# Reading a nanobody interface, swap by swap

The target is a bacterial PD(D/E)XK endonuclease domain-containing protein.

Target sequence: MVNTKMKLNNRQIGAVGVARVAGALFRNGYSVLVPMEDFGHGYDIVAEKDGVFFRIQVKTTAKAEDRKLHYRFMTCGGRDKKSAYTKARIDYIICWAMDEDLFWLLKPSDCRGPTKKLYPKTGSSWRIVNDL

Starting nanobody, numbered sequentially along the chain: QVQLVESGGGLVQAGGSLRLSCAASGFTPGIYVMAWFRRAPGKEREFVAAIQLLLGAVYYTDSVKGRFTISRDHAKNTVSLQMNSLRPEDTAVYYCARDDSPSDSFGEEDFAYWGQGTRVTVSA

Predicted starting complex, target first:
């Protein structure tokens, strides 16, 4: 048998990101709802607590760009009708950097182009507390 | 009417501990960041720690990492700062702050709501 490391494709990386965020939401007392189908929603999950619902899009990247001090995420930031429709259906975007387990919480209005650069410097990124 | 009220400040000897609390009231449910800032005598207010409500993610300024712990009590709608191994340079008025519009920075200008502050004095 060949000892081969599996490389995740983009769809698999996205699924890991959604699962990571859902786990964090559960630990923080949220209910998590997922769409049964993936047409036209704009969001990946819905967090619920005390009857209040938040539509959340999860964006994931596996590593920083070329050992740079930043991460780049593919957001819904264009000016066309599809981008405007998607932004209207999302309350928050959670960006996750898989290699460092870093999170950013954004509003759709924070995304002005098709991608967003986010920096793991002091005051700009989050780490989840693993012990309660 | 929205309100943030700090408590738990006082006088403590170096090496000791204090627990600050921030009670929030009047806010609508949502996604937000709660933070602690401090102002030492003769200095500008500086960021200490933050907790993002939705994910429970935390961040600390370098000078307090490993000594301070921020946490949240969902049942009491409070945020606490456990301060251990206190040093004289931790002497400051500590402020609780809240940002309802998530940002990629923790500048003083990013926070719309502030408490009145609680004084912490650490004696040598």
């Amino acid at each position: 048998m060949v000892n081969t490391k599996m490389k995740l494709n983009n769809r698999q990386i996205g699924a890991v990101g959604v699962a990571r965020v859902a786990g964090a939401l559960f630990r923080n007392g949220y209910s998590v709802l997922v769409p049964m189908e993936d047409f036209g929603h704009g969001y990946d999950i819905v967090a619920e607590k005390d009857g209040v619902f938040f539509r959340i899009q999860v964006k994931t990247t596996a590593k920083a760009e070329d050992r740079k001090l930043h991460y780049r995420f593919m957001t819904c930031g264009g000016r066309d009708k599809k981008s405007a429709y998607t932004k209207a259906r999302i309350d928050y975007i959670i960006c996750w950097a898989m290699d460092e387990d870093l999170f950013w919480l954004l509003k759709p209005s924070d995304c002005r182009g098709p991608t967003k650069k986010l920096y793991p410097k002091t005051g700009s990124s989050w780490r989840i507390v693993n012990d309660l | 009417q929205v309100q943030l009220v700090e408590s738990g400040g006082g006088l403590v000897q170096a090496g000791g501990s204090l627990r600050l609390s921030c009670a929030a009231s009047g806010f609508t449910p949502g996604i937000y960041v709660m933070a602690w800032f401090r102002r030492a005598p003769g200095k500008e207010r500086e960021f200490v720690a933050a907790i993002q409500l939705l994910l429970g993610a935390v961040y600390y300024t370098d000078s307090v990492k490993g000594r301070f712990t921020i946490s949240r009590d969902h049942a009491k709608n409070t945020v606490s700062l456990q301060m251990n191994s206190l040093r004289p340079e931790d002497t400051a008025v500590y402020y609780c702050a809240r940002d309802d519009s998530p940002s990629d920075s923790f500048g003083e200008e990013d926070f719309a709501y502030w408490g009145q502050g609680t004084r912490v004095t650490v004696s040598a």

All structures and outcomes here are computed rather than measured, with each effect judged by comparing how predicted interfaces score.

## The CDR3 and CDR1 loops

What does D100L/F106S, in the binder's CDR3, do to the starting design?

Result: The candidate ranks lower. Binder F106 originally rests against target G123 and W126, while D100 only grazes target Y92. The variant cannot be placed reliably, so the loss of aromatic packing is just one possible cause. The start remains the template, the best design so far and the base for the next swaps.

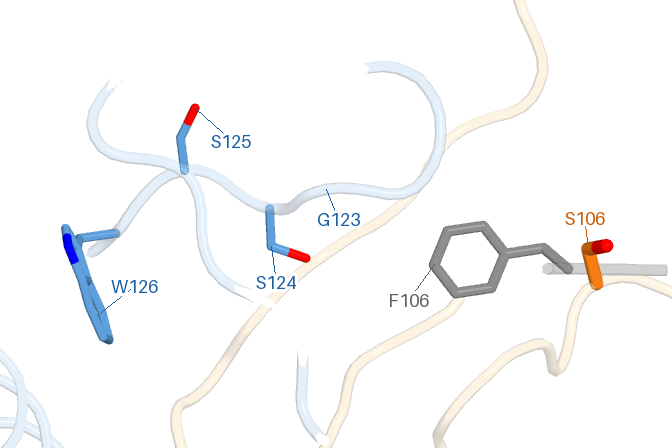
F106S near target G123, S124 and W126, with the old side chain gray, the new one orange and target residues blue. The close-ups each come from a single predicted structure, whose polar contacts are dashed; only those that persist from model to model count as bonds in the text.

How does P29L/I31M fare in CDR1?

Result: It scores far below the template. Binder P29 normally touches target V52, and I31 lies against target F54 and Y92. Both replacements are hydrophobic but more flexible, which may unsettle the loop, though there is no dependable model of the new complex.

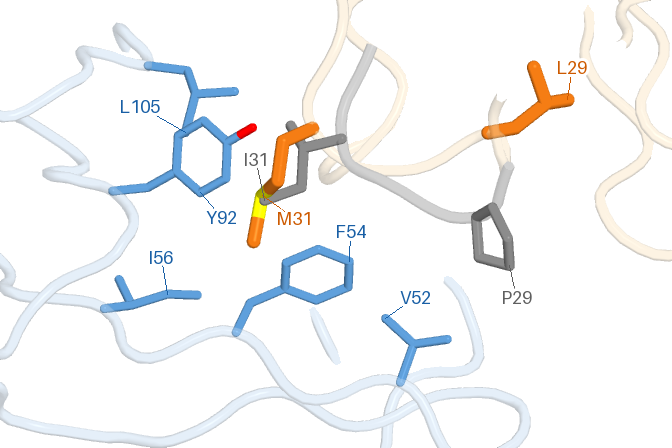
P29L/I31M beside target V52, F54 and Y92.

## Around target W126

What happens with A57W/F106T, spanning CDR2 and CDR3?

Result: This pair is inferior by the score, and its placement is uncertain. The binder's small A57 fits against target W126 and I128, where tryptophan may be too bulky. Threonine also removes the binder ring that meets W126, so either swap could be responsible.

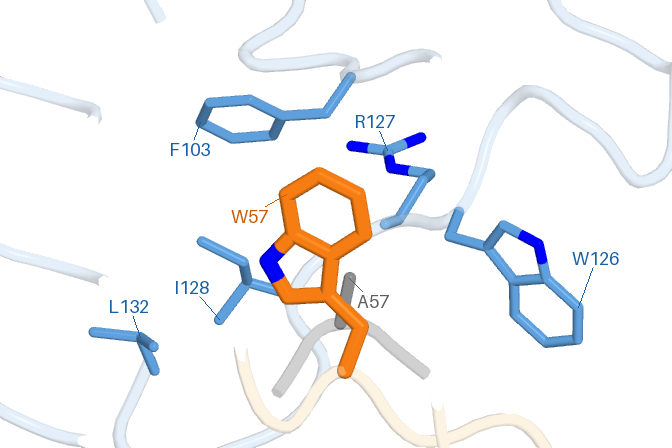
A57W among target F103, W126 and I128.

What about Y59H/D104G, in the same two loops?

Result: The candidate ranks higher and becomes the template. Binder Y59 leans on target G123, whereas histidine sits against target W126 and hydrogen-bonds to the backbone of S125. Binder D104 only skims target L118 and S124, whereas glycine bonds to S124 through its backbone. Each swap adds a hydrogen bond to this stretch, and both may contribute.

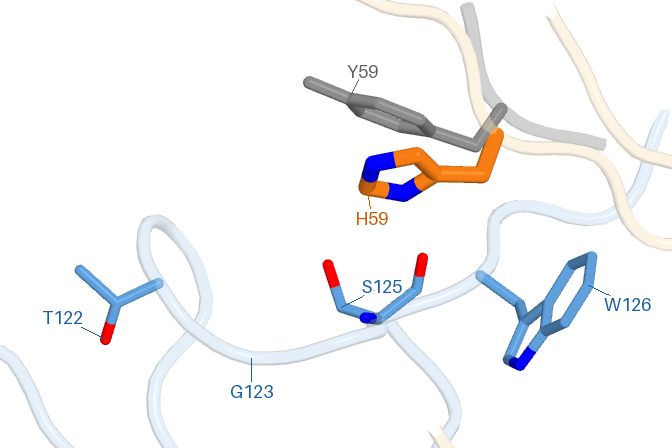
Y59H alongside target G123, S125 and W126.

Where does the CDR2 pair A57Y/H59Y rank?

Result: Far lower than the template, with no trustworthy binding geometry. A large ring replaces the binder methyl group beside target W126 and I128, and the histidine that bonds to target S125 is gone. Crowding plus a lost bond is a plausible reading.

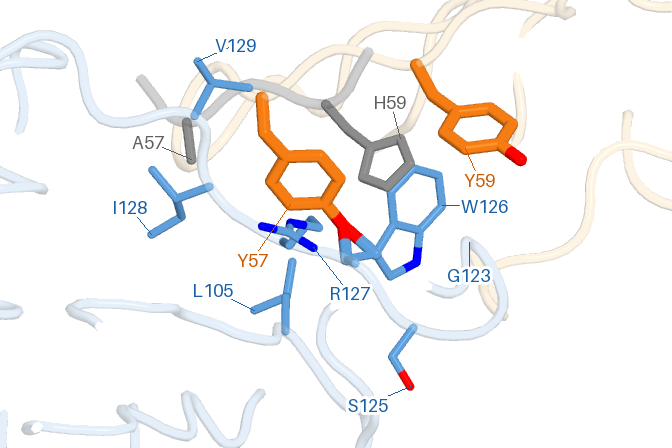
A57Y/H59Y near target S125, W126 and I128.

How does A57L/H59Y compare with the template?

Result: It scores below it. Binder L57 keeps alanine's partners and adds target F103, but neighboring L55 loses target I128. Binder Y59 touches target G123 and W126 without bonding to S125, and binder G104 and F106 lose their interactions with target S124. The added packing apparently fails to cover these losses.

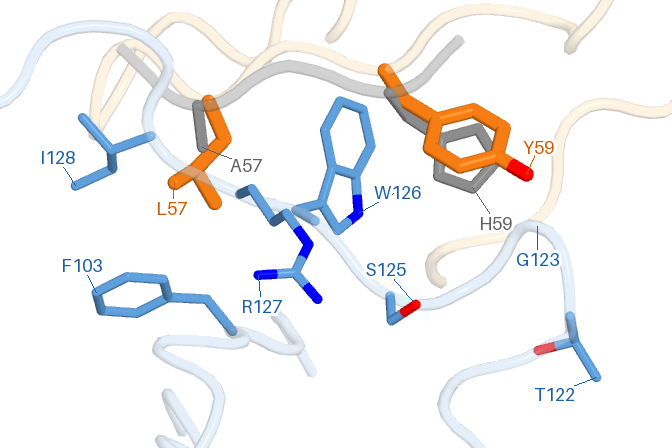
A57L/H59Y with target F103, S125, W126 and I128.

What does G56I/A57L do within CDR2?

Result: The score is about level, so the template stays. Binder I56 keeps glycine's backbone hydrogen bond to target V129 and adds packing with V129 and N28. Binder L57 reaches target F103 and R127, while L55 again loses target I128. The two leucines may compete for space, offsetting any gain.

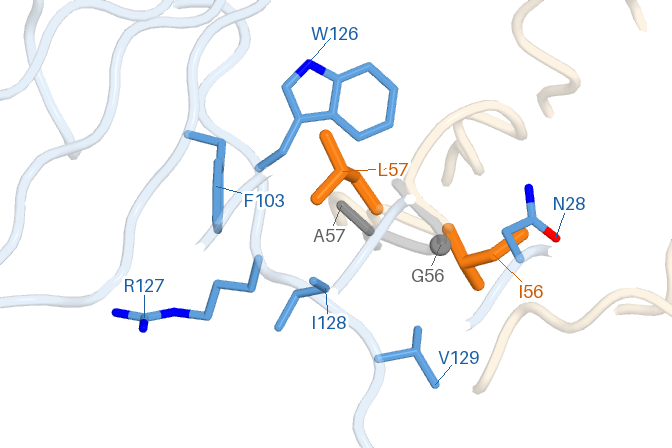
G56I/A57L beside target N28, F103, I128 and V129.

## The surface around target L105, Y92 and Y30

What follows from Q52Y in CDR2 together with S101W in CDR3?

Result: The pair is predicted to destabilize the complex severely. In the template, binder Q52 lies against target L105 and W126, and S101 hydrogen-bonds to target K107. The large rings may not fit, but the variant's position is too uncertain to tell.

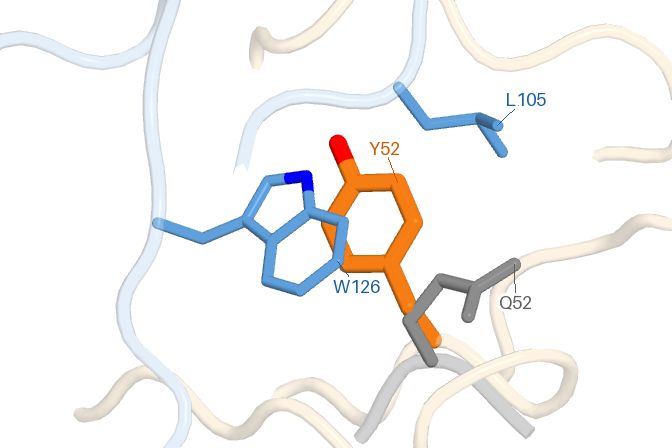
Q52Y next to target L105 and W126.

How does I31T/S101F, in CDR1 and CDR3, perform?

Result: It roughly ties with the template and is not kept. Binder T31 preserves isoleucine's contacts with target F54 and Y92 and adds a hydrogen bond to Y92. Binder F101 gives up serine's bond to target K107 and only brushes the surface. These changes may cancel.

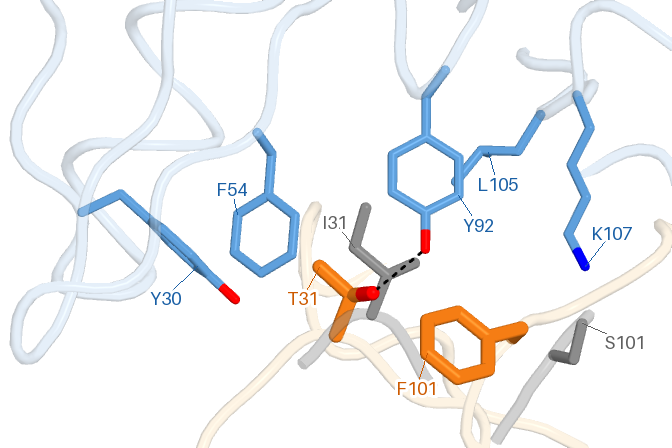
I31T/S101F near target F54, Y92 and K107.

What is the effect of L54E/A57K in CDR2?

Result: The candidate is far inferior by the score and has no reliable placement. Binder L54 normally meets target L25 and Y30, and A57 meets target W126 and I128. Both patches are largely hydrophobic, so the cost of stripping water from a charged side chain is a likely explanation.

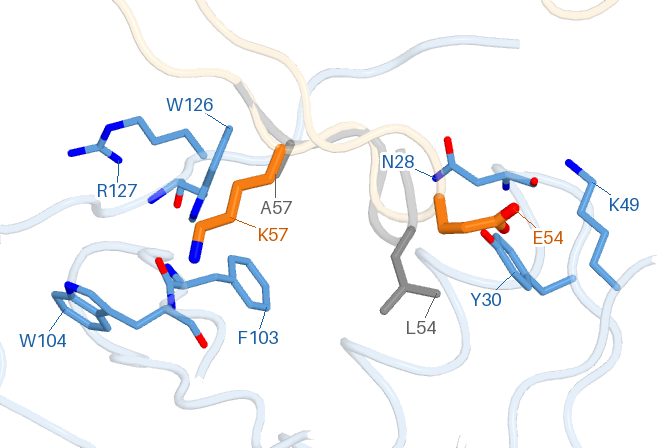
L54E/A57K laid onto the earlier design's pose, near target Y30, K49, F103 and W126.

## CDR2 and CDR3 along target S124 to V129

What does G56W do on its own in CDR2?

Result: It is predicted to stabilize the complex and joins the template. Binder W56 retains the backbone hydrogen bond to target V129 and lays a side chain against that residue, which glycine cannot do. Target N28 also trades its bond to the backbone of binder L55 for bonds to L53 and L54. The benefit may come from both the packing and this rearrangement.

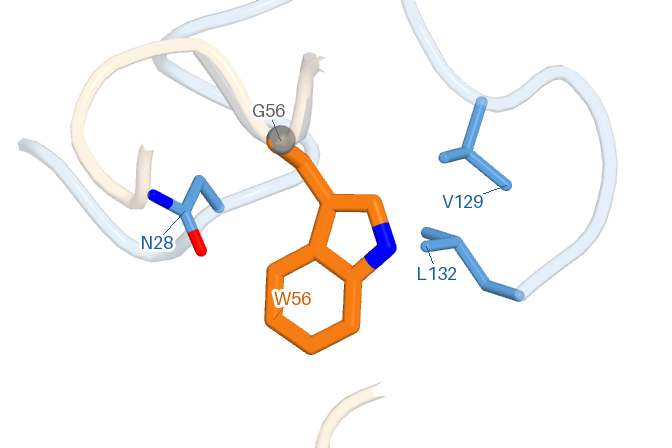
G56W beside target N28, V129 and L132.

And F106L on its own in CDR3?

Result: The ranking is essentially unchanged, and the template keeps F106. Leucine touches target S124 and W126 just as phenylalanine does, although binder S101 loses a backbone bond to target K107. An aromatic ring seems dispensable here when another hydrophobic group takes its place.

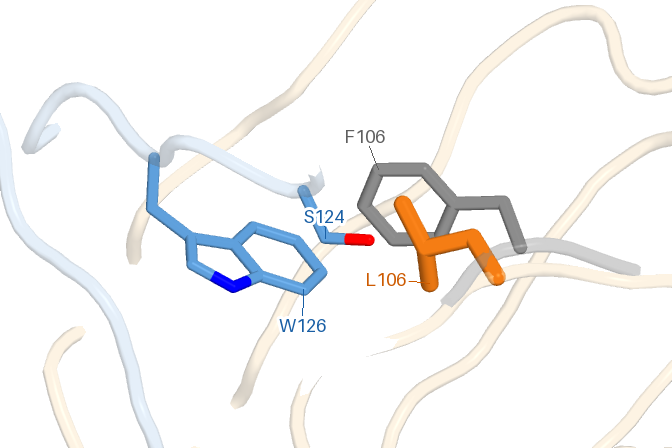
F106L next to target S124 and W126.

Where does A57L/G104D, across both loops, land?

Result: Below the template. Binder L57 reaches target F103, while L55 loses both F103 and I128. Binder D104 lacks glycine's backbone bond to target S124, and binder P102 slips off target L105. With both loops disturbed, neither swap can be singled out.

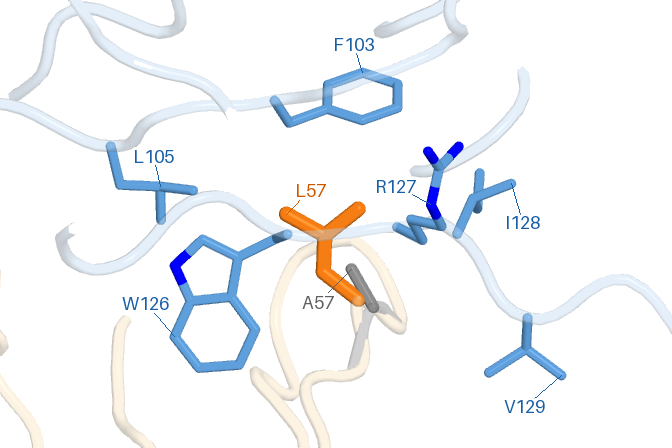
A57L among target F103, W126, R127 and I128.

What comes of L55M/W56M in CDR2?

Result: This candidate scores on a par with the template, which stays. Binder M55 keeps target I94, F103 and I128 while exchanging L25 for A24. Binder M56 holds the backbone bond to target V129 but leans on N28 instead. Methionine appears to be an adequate hydrophobic substitute in this pairing.

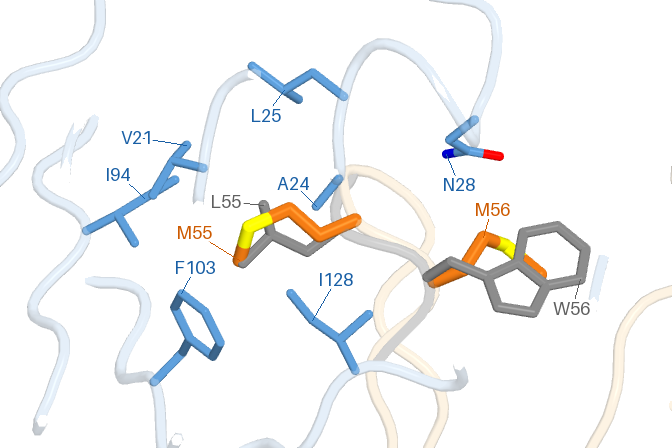
L55M/W56M with target A24, N28, I94, F103 and I128.

## CDR3 and its neighboring loops

How does I31V/G104E, in CDR1 and CDR3, score?

Result: It is superior to the template and replaces it. Binder V31 keeps target Y92 and touches L105 in place of F54. Binder E104 still bonds to target S124 through its backbone and adds a salt bridge to target K116, despite the like charge of nearby D110. Elsewhere, binder P102 gains target Y92 and K107, while L55 loses target L25 and I128. Glutamate's reach may help, since the shorter aspartate shows no such bridge, but its effect is not isolated.

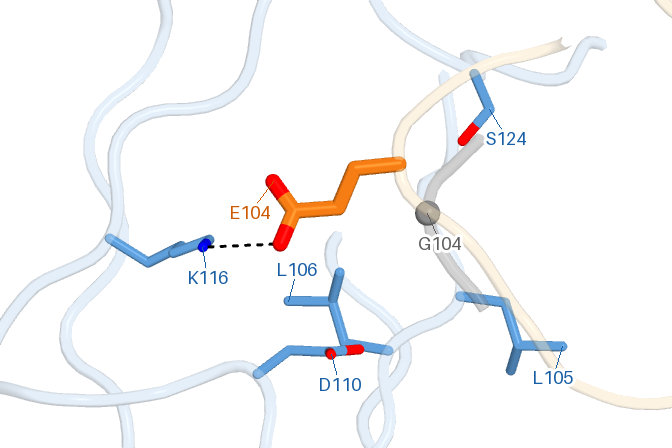
G104E near target D110, K116 and S124.

What happens when L53S in CDR2 accompanies F106L in CDR3?

Result: The candidate scores above the template, and both swaps carry forward. Binder S53 keeps the backbone bond to target N28, and L106 keeps target S124 and W126, so direct contacts do not explain the gain. Other shifts bring binder L54 to target I56 and give E104 a backbone bond to target D110, while binder P102 loses some packing. Since F106L alone is neutral on an earlier template, L53S or the combination probably matters.

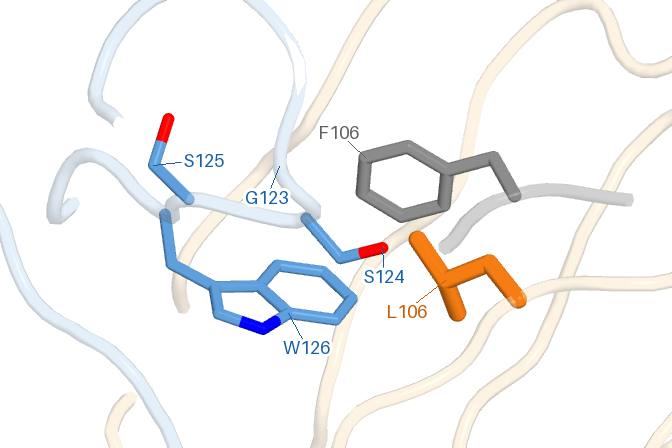
F106L alongside target G123, S124, S125 and W126.

What does H59L/P102D do in CDR2 and CDR3?

Result: It ranks far lower. Binder L59 still touches target S124 and W126 but cannot make histidine's hydrogen bond to S125. Binder D102 bonds to target Y92, which proline only grazes, yet S101 loses a bond to target K107 and E104 loses target L106. The missing histidine, a loop loosened without proline, or both could be responsible.

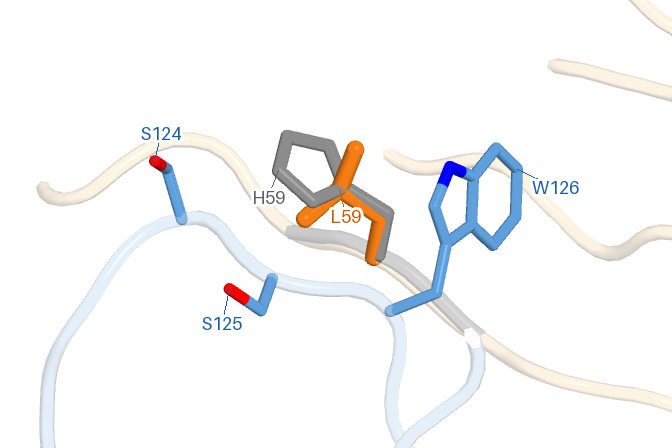
H59L near target S124, S125 and W126, with the old binder laid onto the new pose.

## The whole interface

The best design in the series carries I31V/L53S/G56W/Y59H/D104E/F106L. It ranks far higher than the start, and its interface is predicted with confidence.

Final sequence: QVQLVESGGGLVQAGGSLRLSCAASGFTPGVYVMAWFRRAPGKEREFVAAIQSLLWAVHYTDSVKGRFTISRDHAKNTVSLQMNSLRPEDTAVYYCARDDSPSESLGEEDFAYWGQGTRVTVSA

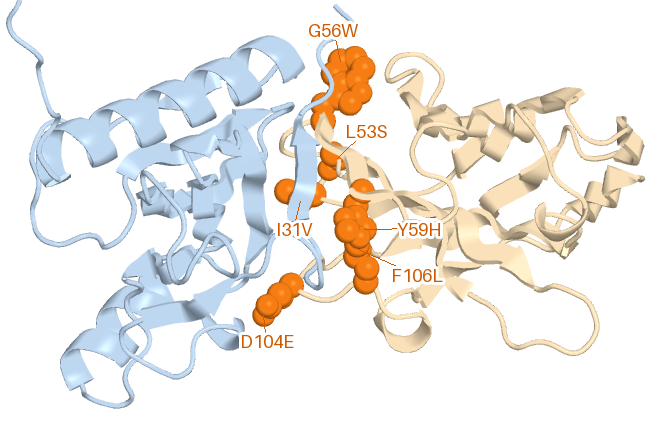
The final complex, with the target pale blue, the binder pale orange and side chains that differ from the start as orange spheres.

The predictions favor a binder whose CDR2 pairs backbone to backbone with target R127 and V129, through positions 58 and 56, and covers the adjoining surface with hydrophobic side chains. That means leucine at 54 against target L25 and Y30, a leucine-like residue at 55 against target I94 and F103, and a substantial side chain such as tryptophan at 56.

Target W126 is the hub, surrounded by binder V33, A50, Q52, A57, H59 and L106. The favored choices here are a small residue at 57, a hydrogen-bonding histidine at 59, and leucine or phenylalanine at 106. Further out, the predictions suit a beta-branched residue at 31 beside target Y92, serine at 53 and 101, proline at 102, and glutamate at 104 within reach of target K116.

The changes to avoid, all seen only in paired swaps, are charges at binder 54 and 57, large rings at 52 and 57, small polar residues at 106, flexible replacements at 29 and 31 together, and giving up the histidine at 59.